# Mutating an antibody Fv against a Halanaerobium Se/S carrier-like protein

The surface this antibody covers combines a helix bearing histidine, leucine and glutamate side chains, a hydrophobic patch on the neighboring strands, and loops offering a tyrosine and several polar groups. It belongs to a putative Se/S carrier protein-like domain-containing protein from Halanaerobium.

Target: METYNLIFTFYSTHLALEFENVLKANQIDVNIIPVPRQISSSCGLSGKIKLQDLEQVKKLAAENKIEYEDIYQVKDQDFKKISN

Starting Fv: VH: QVQLVQSGAEVKKPGSSVKVSCKASGGTFNKYIISWVRQAPGQGLEYLGYIVVKHGITNYNEKFKGRVTITADKSTSTAYMELSSLRSEDTAVYYCARINISPREKAGGMDVWGQGTMVTVSS VL: DVVMTQSPLSLPVTLGQPASISCRSSQSLVRGNGNTYLNWFQQRPGQSPRRLIYKASNRDSGVPDRFSGSGSGTDFTLKISRVEAEDVGVYYCMQLLKIPYTFGQGTKLEIK

Modelled complex:
């Protein structure tokens, strides 16, 4: 069974690594990977999370604890931008 | 106090490779991004690439067409830059510089620099 | 690539007088988060570069208050209110918005 994966992009490498640190401190699985070549991004790092964690991640961003540029949903071999 | 100490000057022949080391002290190496910048004699600064030490993720300036390889050894707190297929125009001082990810410093972007390593390519 | 253009490339200044260095980028260095991805570096003769200013206007620790950065978007300025002998060197702007990171050509500041 395939689980949808989300890819977060960032304005800078600092923000990507801060994102990782905060998510881990909140017990959210996150995997920092090179941004996929199909995605245009301000920096070369991206954060992969599970769809089930999206609302908690958005809450952390709304609380100014993390910052991201764009969110992409991975479905099969496609990347679809879902929100800013 | 964070310091970056680089390996000594090198003289190389065209077509060979050079590997410059950058040893970090005074901080937590695993939290660094180590970037590499070069400066040809009398010229400006040119970005080569970086490594995210924690993850081993690299980024390279495509101008160098795959001739640059950046690595890190966490056990020795040392980053390396290897430049292959050397040409005379690769003669330069090579710098490592830290991109700090600490929230308290907020800045990002090459806040600590190594002393530089002169690499001379001549026949 | 983002092109960074400095002017002047050579800047002779009388001791105690102000100096101003311009830096222009080929695209805006401000993103949706409001931050400006522009740093200034000083390279004294025979030394490594030293960061002076980050995010266009913030002085790094230990940098004298006679140094100031300003500007946004594509136009940036580094000012030295009163040039001292120790300020001799080359000044670079650098963008950190988009890889590859790129520098201006440098401005050589000399005492005349």
């Amino acid at each position: 069974m395939e689980t949808y994966n989300l890819i977060f992009t960032f304005y800078s490498t600092h923000l990507a690594l801060e994102f990782e640190n905060v998510l881990k401190a909140n017990q959210i699985d996150v995997n920092i990977i090179p941004v996929p070549r199909q995605i245009s991004s301000s920096c070369g790092l991206s954060g992969k999370i599970k769809l089930q964690d999206l609302e908690q991640v958005k809450k952390l961003a709304a609380e100014n604890k993390i910052e991201y540029e764009d969110i992409y949903q991975v479905k099969d071999q496609d990347f679809k931008k879902i929100s800013n | 106090q964070v310091q970056l100490v680089q390996s000594g000057a090198e003289v190389k022949k065209p077509g060979s490779s050079v590997k410059v080391s950058c040893k970090a002290s005074g901080g937590t190496f695993n939290k660094y991004i180590i970037s590499w910048v070069r400066q040809a004699p009398g010229q400006g600064l040119e970005y080569l690439g970086y490594i995210v030490v924690k993850h081993g993720i690299t980024n390279y300036n495509e101008k160098f067409k795959g001739r640059v390889t950046i690595t890190a050894d966490k056990s020795t707190s040392t980053a390396y830059m290897e430049l292959s297929s050397l040409r005379s125009e690769d003669t330069a001082v090579y710098y490592c510089a830290r991109i700090n990810i600490s929230p308290r410093e907020k800045a990002g972007g090459m806040d600590v620099w190594g002393q530089g390593t002169m690499v001379t390519v001549s026949s | 690539d983002v092109v960074m253009t400095q002017s002047p490339l050579s800047l002779p200044v009388t001791l105690g007088q102000p100096a101003s260095i311009s830096c222009r980028s080929s695209q805006s260095l401000v993103r949706g988060n409001g931050n400006t991805y522009l740093n200034w570096f000083q390279q004294r003769p025979g030394q490594s570069p030293r960061r002076l200013i980050y995010k266009a206007s913030n002085r790094d620790s230990g940098v004298p208050d006679r140094f100031s950065g300003s500007g946004s978007g594509t136009d940036f300025t580094l000012k030295i209110s009163r040039v001292e002998a120790e300020d001799v060197g080359v000044y670079y702007c650098m963008q950190l918005l988009k890889i590859p990171y790129t520098f201006g050509q440098g401005t050589k500041l000399e005492i005349k």

All structures and outcomes here come from computation, not measurement. Numbering is sequential along each chain, without an antibody scheme. Each variant is built on and compared with the template, meaning the best design so far.

## Heavy-chain I33V/I57R

In CDR-H1, I33 rests against target T13 and L17, while I57 in CDR-H2 covers target I32, I33, P34 and L45. The variant ranks lower. It gives no reliable pose, so its contacts are unknown. Placing a charge on a hydrophobic patch is a plausible cause, though the shorter valine may contribute.

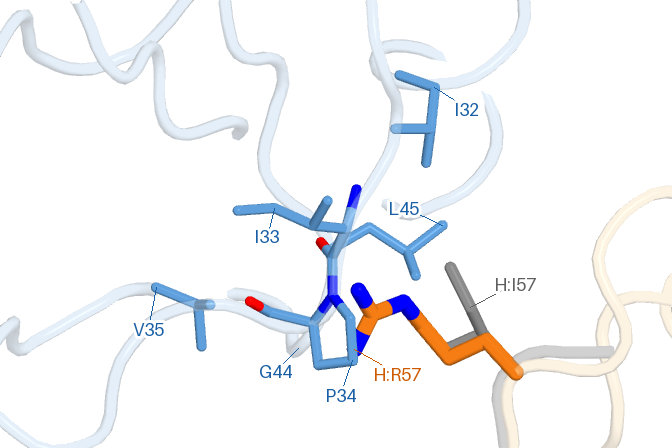
Heavy-chain I57R overlaid on the template's pose, with the old side chain gray, the new one orange, and target I32, I33, P34 and L45 among the blue residues. These views use one predicted model apiece and draw its polar contacts as dashes; the discussion ignores those that don't recur across predictions.

## Heavy-chain I101L/A107G and light-chain N33K

In CDR-H3, I101 contacts target H14 and L17, with a backbone hydrogen bond to H14, and A107 has no lasting contact. In CDR-L1, N33 touches target Y11 and hydrogen-bonds to E67. This combination ranks far higher and becomes the template.

L101 keeps the same partners and G107 makes no steady contact, while K33 hydrogen-bonds to target N64 and forms a backbone hydrogen bond with E67. Heavy-chain K106 now meets target H14, and light-chain I99 pairs backbones with target S42. Lysine probably suits the acidic loop, but the three effects cannot be separated.

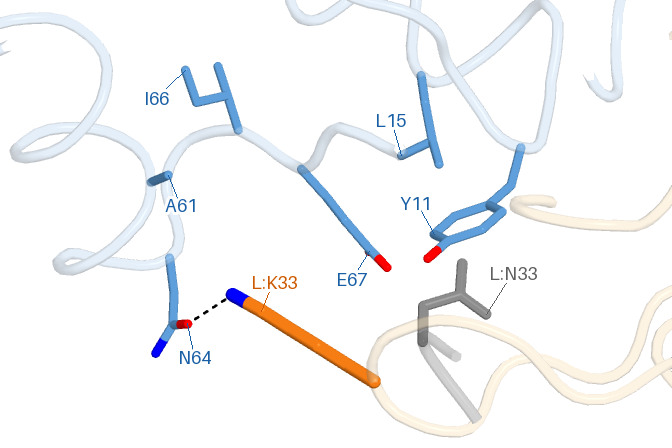
Light-chain N33K with target Y11, N64 and E67.

## Heavy-chain R104P

R104 sits in CDR-H3 without consistently touching the target. The mutation is predicted to be neutral and is not kept. Proline finds no partner either, suggesting that this side chain matters little to the interface.

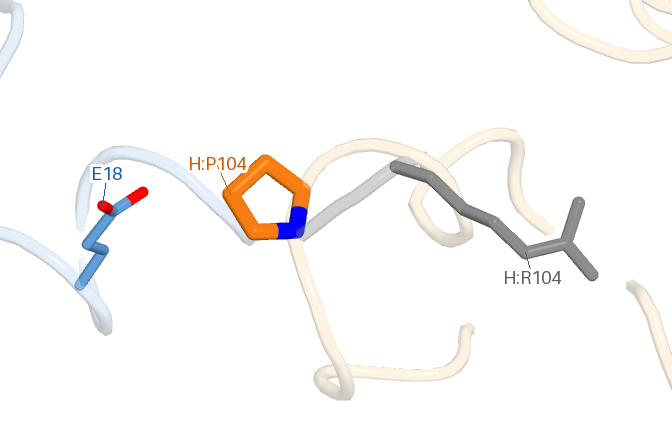
Heavy-chain R104P with target E18.

## Heavy-chain S102H

S102 in CDR-H3 has a backbone hydrogen bond with target H14. The variant ranks about level with the template, which stays. Histidine only grazes H14, so that bond may be dispensable.

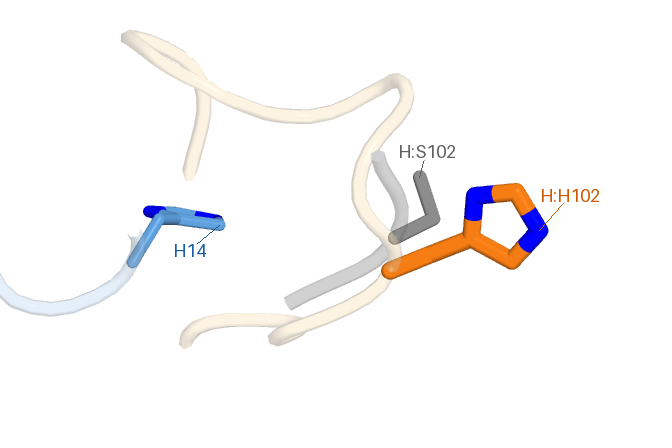
Heavy-chain S102H with target H14.

## Heavy-chain V52A

V52 in CDR-H2 lies against target L17 and L45. The predicted effect is positive, and the mutation is carried forward. Alanine retains only L45, and light-chain K33 stops packing against target E67. These losses do not explain the gain, although a smaller residue might ease crowding.

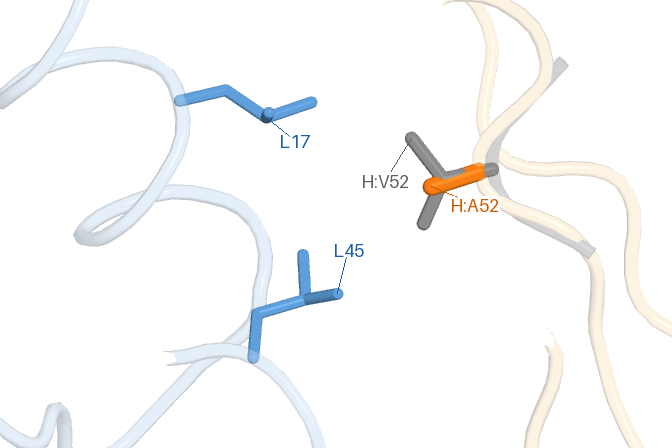
Heavy-chain V52A with target L17 and L45.

## Light-chain G32A

G32 in CDR-L1 brushes target Y11 and E67. Adding a methyl group is computed to be strongly unfavorable. Alanine holds no steady contact, light-chain K33 trades its backbone hydrogen bond with target E67 for packing, and light-chain L97 leaves target Y11. The loop may need a conformation that glycine adopts more easily.

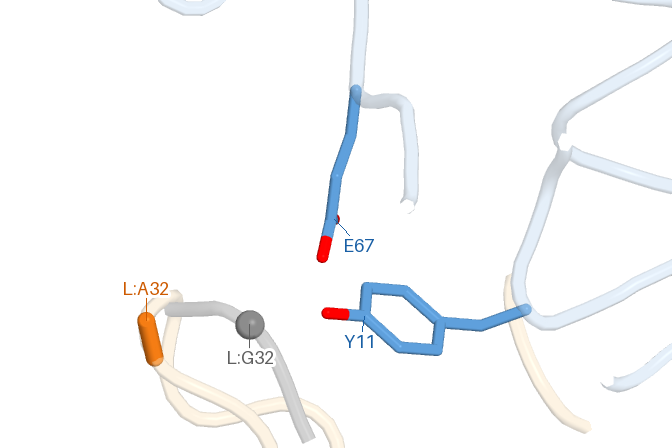
Light-chain G32A with target Y11 and E67.

## Heavy-chain L101N and light-chain L97H

L101 touches target L17 and has a backbone hydrogen bond with H14, while L97 in CDR-L3 leans on target Y11. The pair greatly underperforms in silico. N101 touches H14 and L17 without that bond, and H97 exchanges Y11 for a backbone hydrogen bond with target S42. Polar side chains probably replace these leucines poorly, though either could dominate.

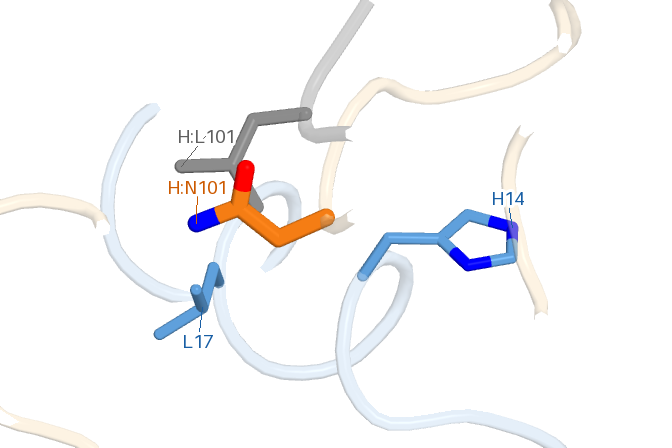
Heavy-chain L101N with target H14 and L17.

## Heavy-chain H55L

H55 in CDR-H2 hydrogen-bonds to target E20 and nestles against E20 and I32. Leucine is predicted to be highly deleterious. It keeps only I32, while heavy-chain A52 and K106 lose their packing against target L45 and H14, respectively. The likely problem is that leucine cannot donate a hydrogen bond to the glutamate.

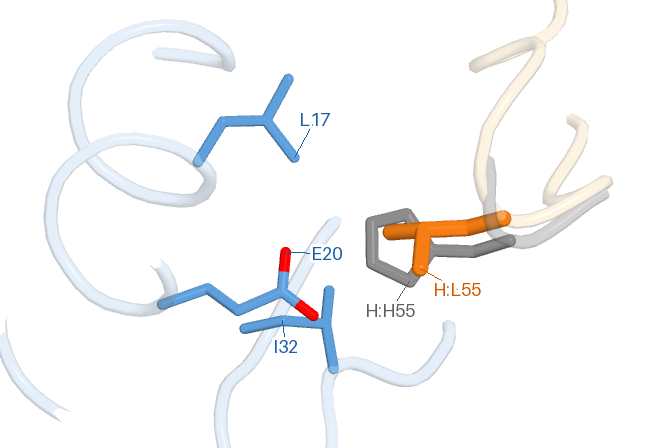
Heavy-chain H55L with target L17, E20 and I32.

## Light-chain R31Y

R31 in CDR-L1 lies against target Y11. The predicted effect of tyrosine is negative. It still contacts Y11, so the contacts offer little explanation. Arginine's charge may help near this acidic part of the target.

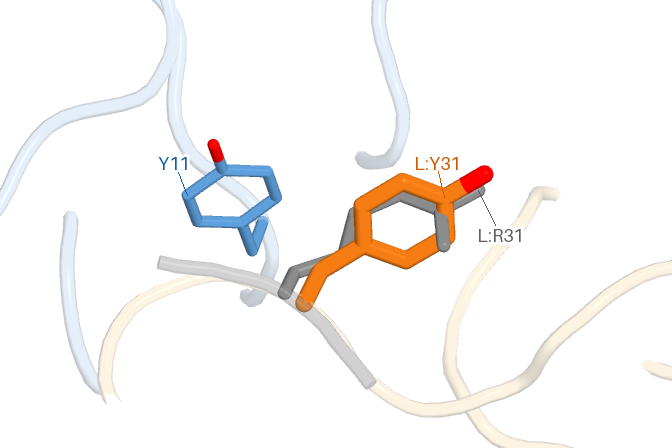
Light-chain R31Y with target Y11.

## Heavy-chain Y50H

Y50 in CDR-H2 presses on target T13 and hydrogen-bonds to the backbone of G44. The variant ranks far lower. Histidine bonds to T13 instead, heavy-chain A52 loses target L45, and light-chain Y37 loses target Y11. The shorter ring probably cannot reach the loop backbone as tyrosine does.

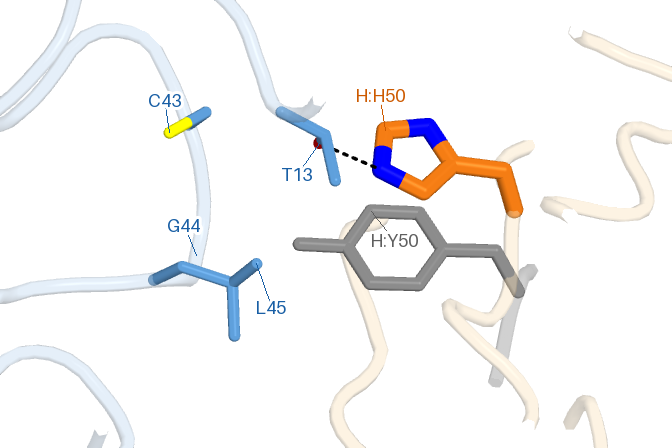
Heavy-chain Y50H with target T13, C43, G44 and L45.

## Light-chain N35R/Y37M

In CDR-L1, N35 skims target E67, and Y37 sits against target Y11 and S12. Together the mutations are computed to be very unfavorable. R35 gains a salt bridge with E67, but M37 only grazes S12, and light-chain L97 also loses target Y11. The lost packing seems to outweigh the new charge pair.

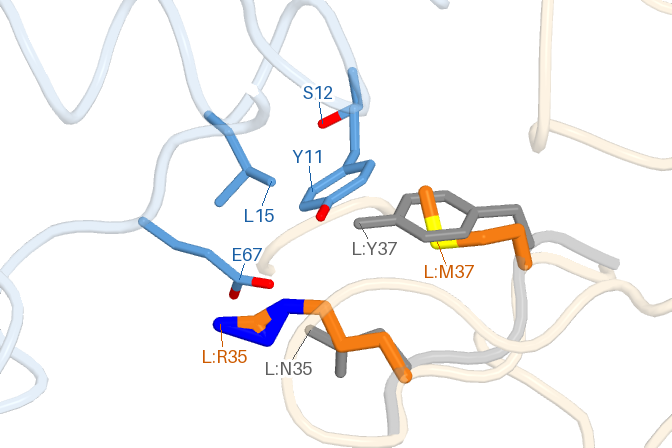
Light-chain N35R/Y37M with target Y11, S12, L15 and E67.

## Heavy-chain Y50H/S102Y/K106M

Y50 engages target T13 and G44, and S102 bonds with target H14. K106 in CDR-H3 touches target H14 and L15 and forms a salt bridge with E18. The predicted effect is strongly negative. H50 scarcely reaches T13, and neither Y102 nor M106 holds a contact. Y50H alone already ranks far lower, so the cost of the other two is unclear.

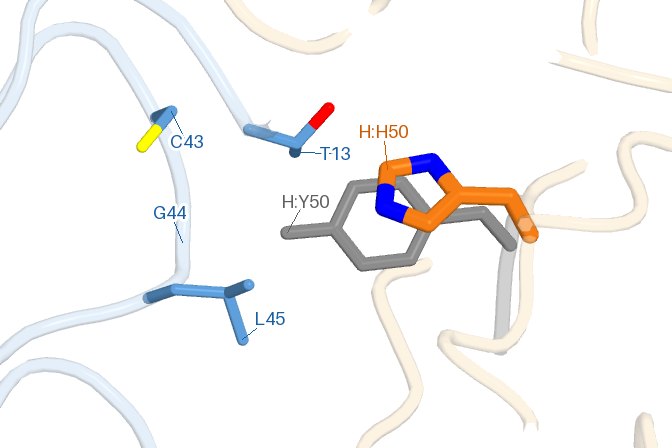
Heavy-chain Y50H in this variant, with target T13, C43, G44 and L45.

## Heavy-chain N100D/P103K

Both CDR-H3 residues lightly touch target H14, and P103 also brushes target E18. The pair outperforms the template in silico and is carried forward.

D100 makes a backbone hydrogen bond with H14, while K103 stays peripheral. Heavy-chain L101 gains target T13, although heavy-chain I33, Y50 and K106 lose packing against target L17, T13 and H14, respectively. The loop may settle better against the helix, but neither mutation can be credited alone.

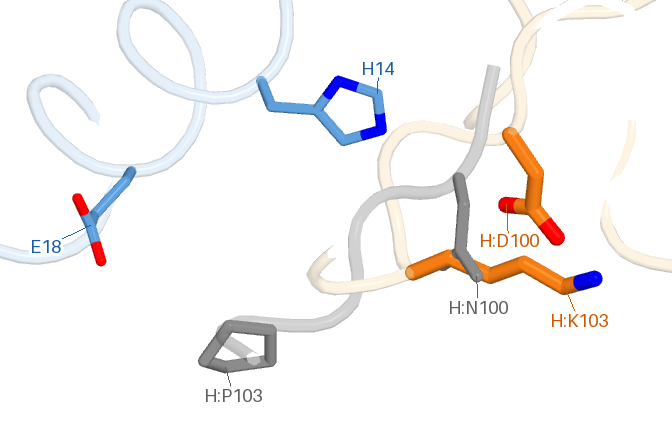
Heavy-chain N100D/P103K with target H14 and E18.

## Light-chain L97F/I99L/Y101H

In CDR-L3, L97 contacts target Y11, I99 pairs backbones with target S42 and touches C43, and Y101 skims target T13 and C43. The variant ranks much lower. F97 and H101 merely graze S42, while L99 keeps C43 without the backbone pairing. Losing that pairing and the Y11 contact probably contributes.

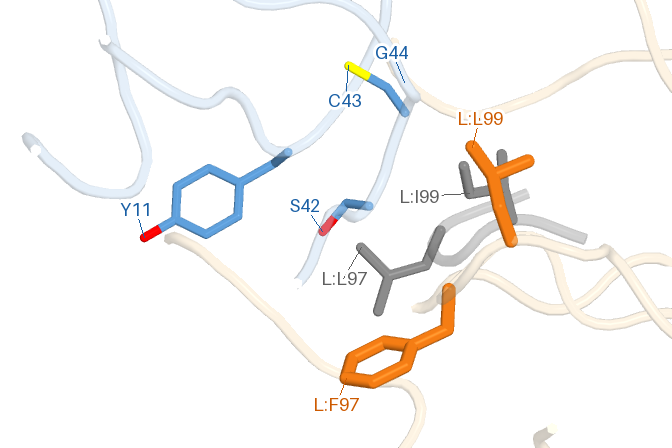
Light-chain L97F/I99L with target Y11, S42, C43 and G44.

## Heavy-chain I99Y and light-chain R31F

Heavy-chain I99 in CDR-H3 just reaches target T13 and H14, and R31 rests on target Y11. The combination is predicted to be strongly deleterious. Y99 hydrogen-bonds to H14 while heavy-chain D100 loses its own bond there, so the larger ring may disturb the loop. F31 keeps Y11 but, like the earlier tyrosine, lacks a positive charge.

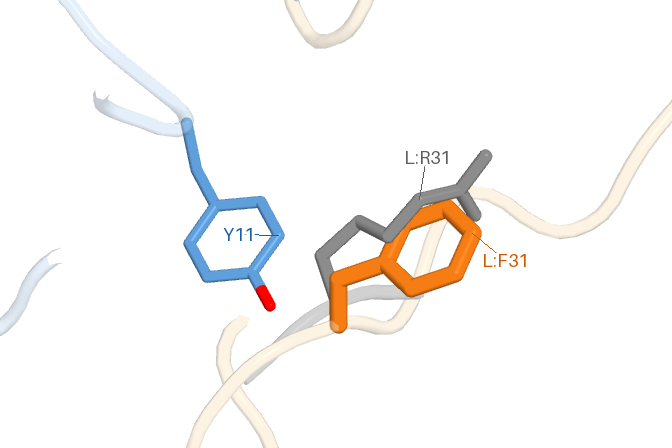
Light-chain R31F with target Y11.

## Heavy-chain Y50A and light-chain K33Y/K98L

In this template, Y50 hydrogen-bonds to the backbone of target C43. K33 bonds with target N64 and E67, and K98 in CDR-L3 brushes target S40 and S42. The variant underperforms by a wide margin in silico. No trustworthy pose emerges, so lost hydrogen bonding on both chains is only a plausible explanation.

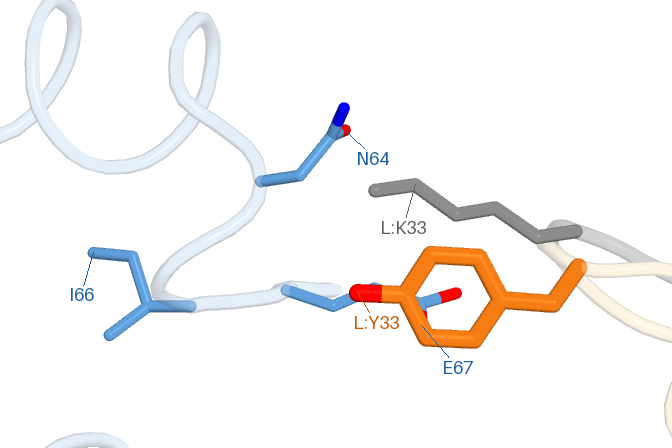
Light-chain K33Y overlaid on the template's pose, with target N64, I66 and E67.

## Heavy-chain I99S and light-chain G32H/L97T

Heavy-chain I99 skims target T13 and H14, G32 brushes target Y11 and E67, and L97 packs against Y11. The set is computed to be highly unfavorable.

H32 gains packing against both its neighbors and a hydrogen bond to Y11, but S99 has no steady contact and T97 only grazes target S42. Heavy-chain K106 loses its salt bridge with target E18. As with G32A, light-chain K33 loses its backbone hydrogen bond with target E67, again suggesting a need for glycine.

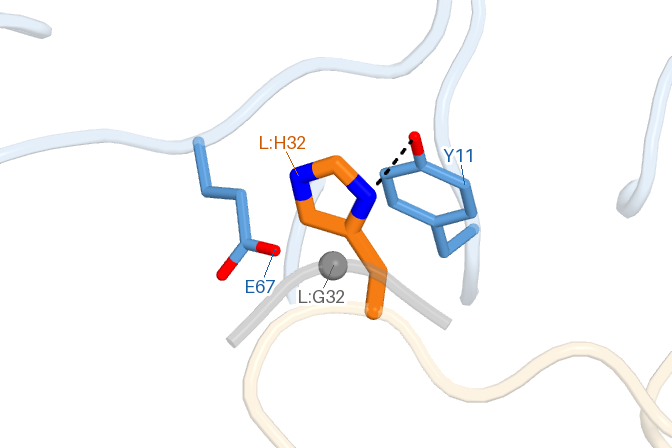
Light-chain G32H with target Y11 and E67.

## The final design and what the target wants

The best design carries heavy-chain V52A/N100D/I101L/P103K/A107G and light-chain N33K. It ranks far higher than the start, and its interface is predicted with confidence.

Final Fv: VH: QVQLVQSGAEVKKPGSSVKVSCKASGGTFNKYIISWVRQAPGQGLEYLGYIAVKHGITNYNEKFKGRVTITADKSTSTAYMELSSLRSEDTAVYYCARIDLSKREKGGGMDVWGQGTMVTVSS VL: DVVMTQSPLSLPVTLGQPASISCRSSQSLVRGKGNTYLNWFQQRPGQSPRRLIYKASNRDSGVPDRFSGSGSGTDFTLKISRVEAEDVGVYYCMQLLKIPYTFGQGTKLEIK

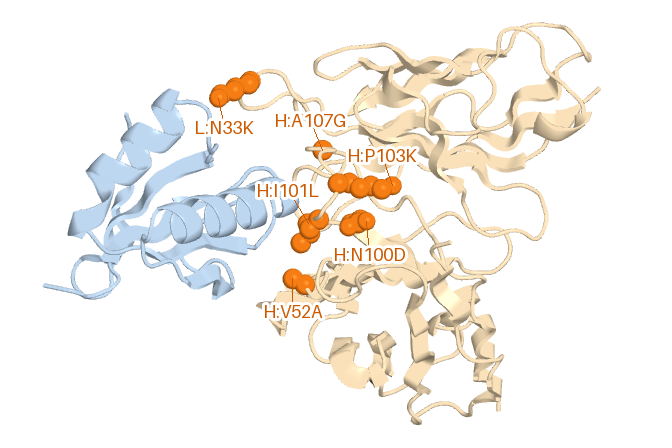
The final complex, with the target pale blue, the binder pale orange and side chains that differ from the start as orange spheres.

On the heavy chain, the predictions favor hydrophobic I57 over the target's strand patch, a small A52 against target L45, and aliphatic I33 and L101 on the helix. Polar partners complete this side: Y50 for the backbone of target C43 or G44, H55 and K54 for target E20, D100 for target H14, and K106 for target E18.

On the light chain, they favor surrounding target Y11 with cationic R31, aromatic Y37 and aliphatic L97. They also favor a flexible G32, K33 facing target N64 and E67, and I99 pairing backbones with target S42.

Single mutations support the choices at heavy-chain 50, 52 and 55 and light-chain 31 and 32, while the rest rely on combinations or modelled contacts. The predictions argue against putting charge on the strand patch, shortening heavy-chain Y50, removing the donor at heavy-chain H55, enlarging light-chain G32, or trading packing around target Y11 for new polar contacts.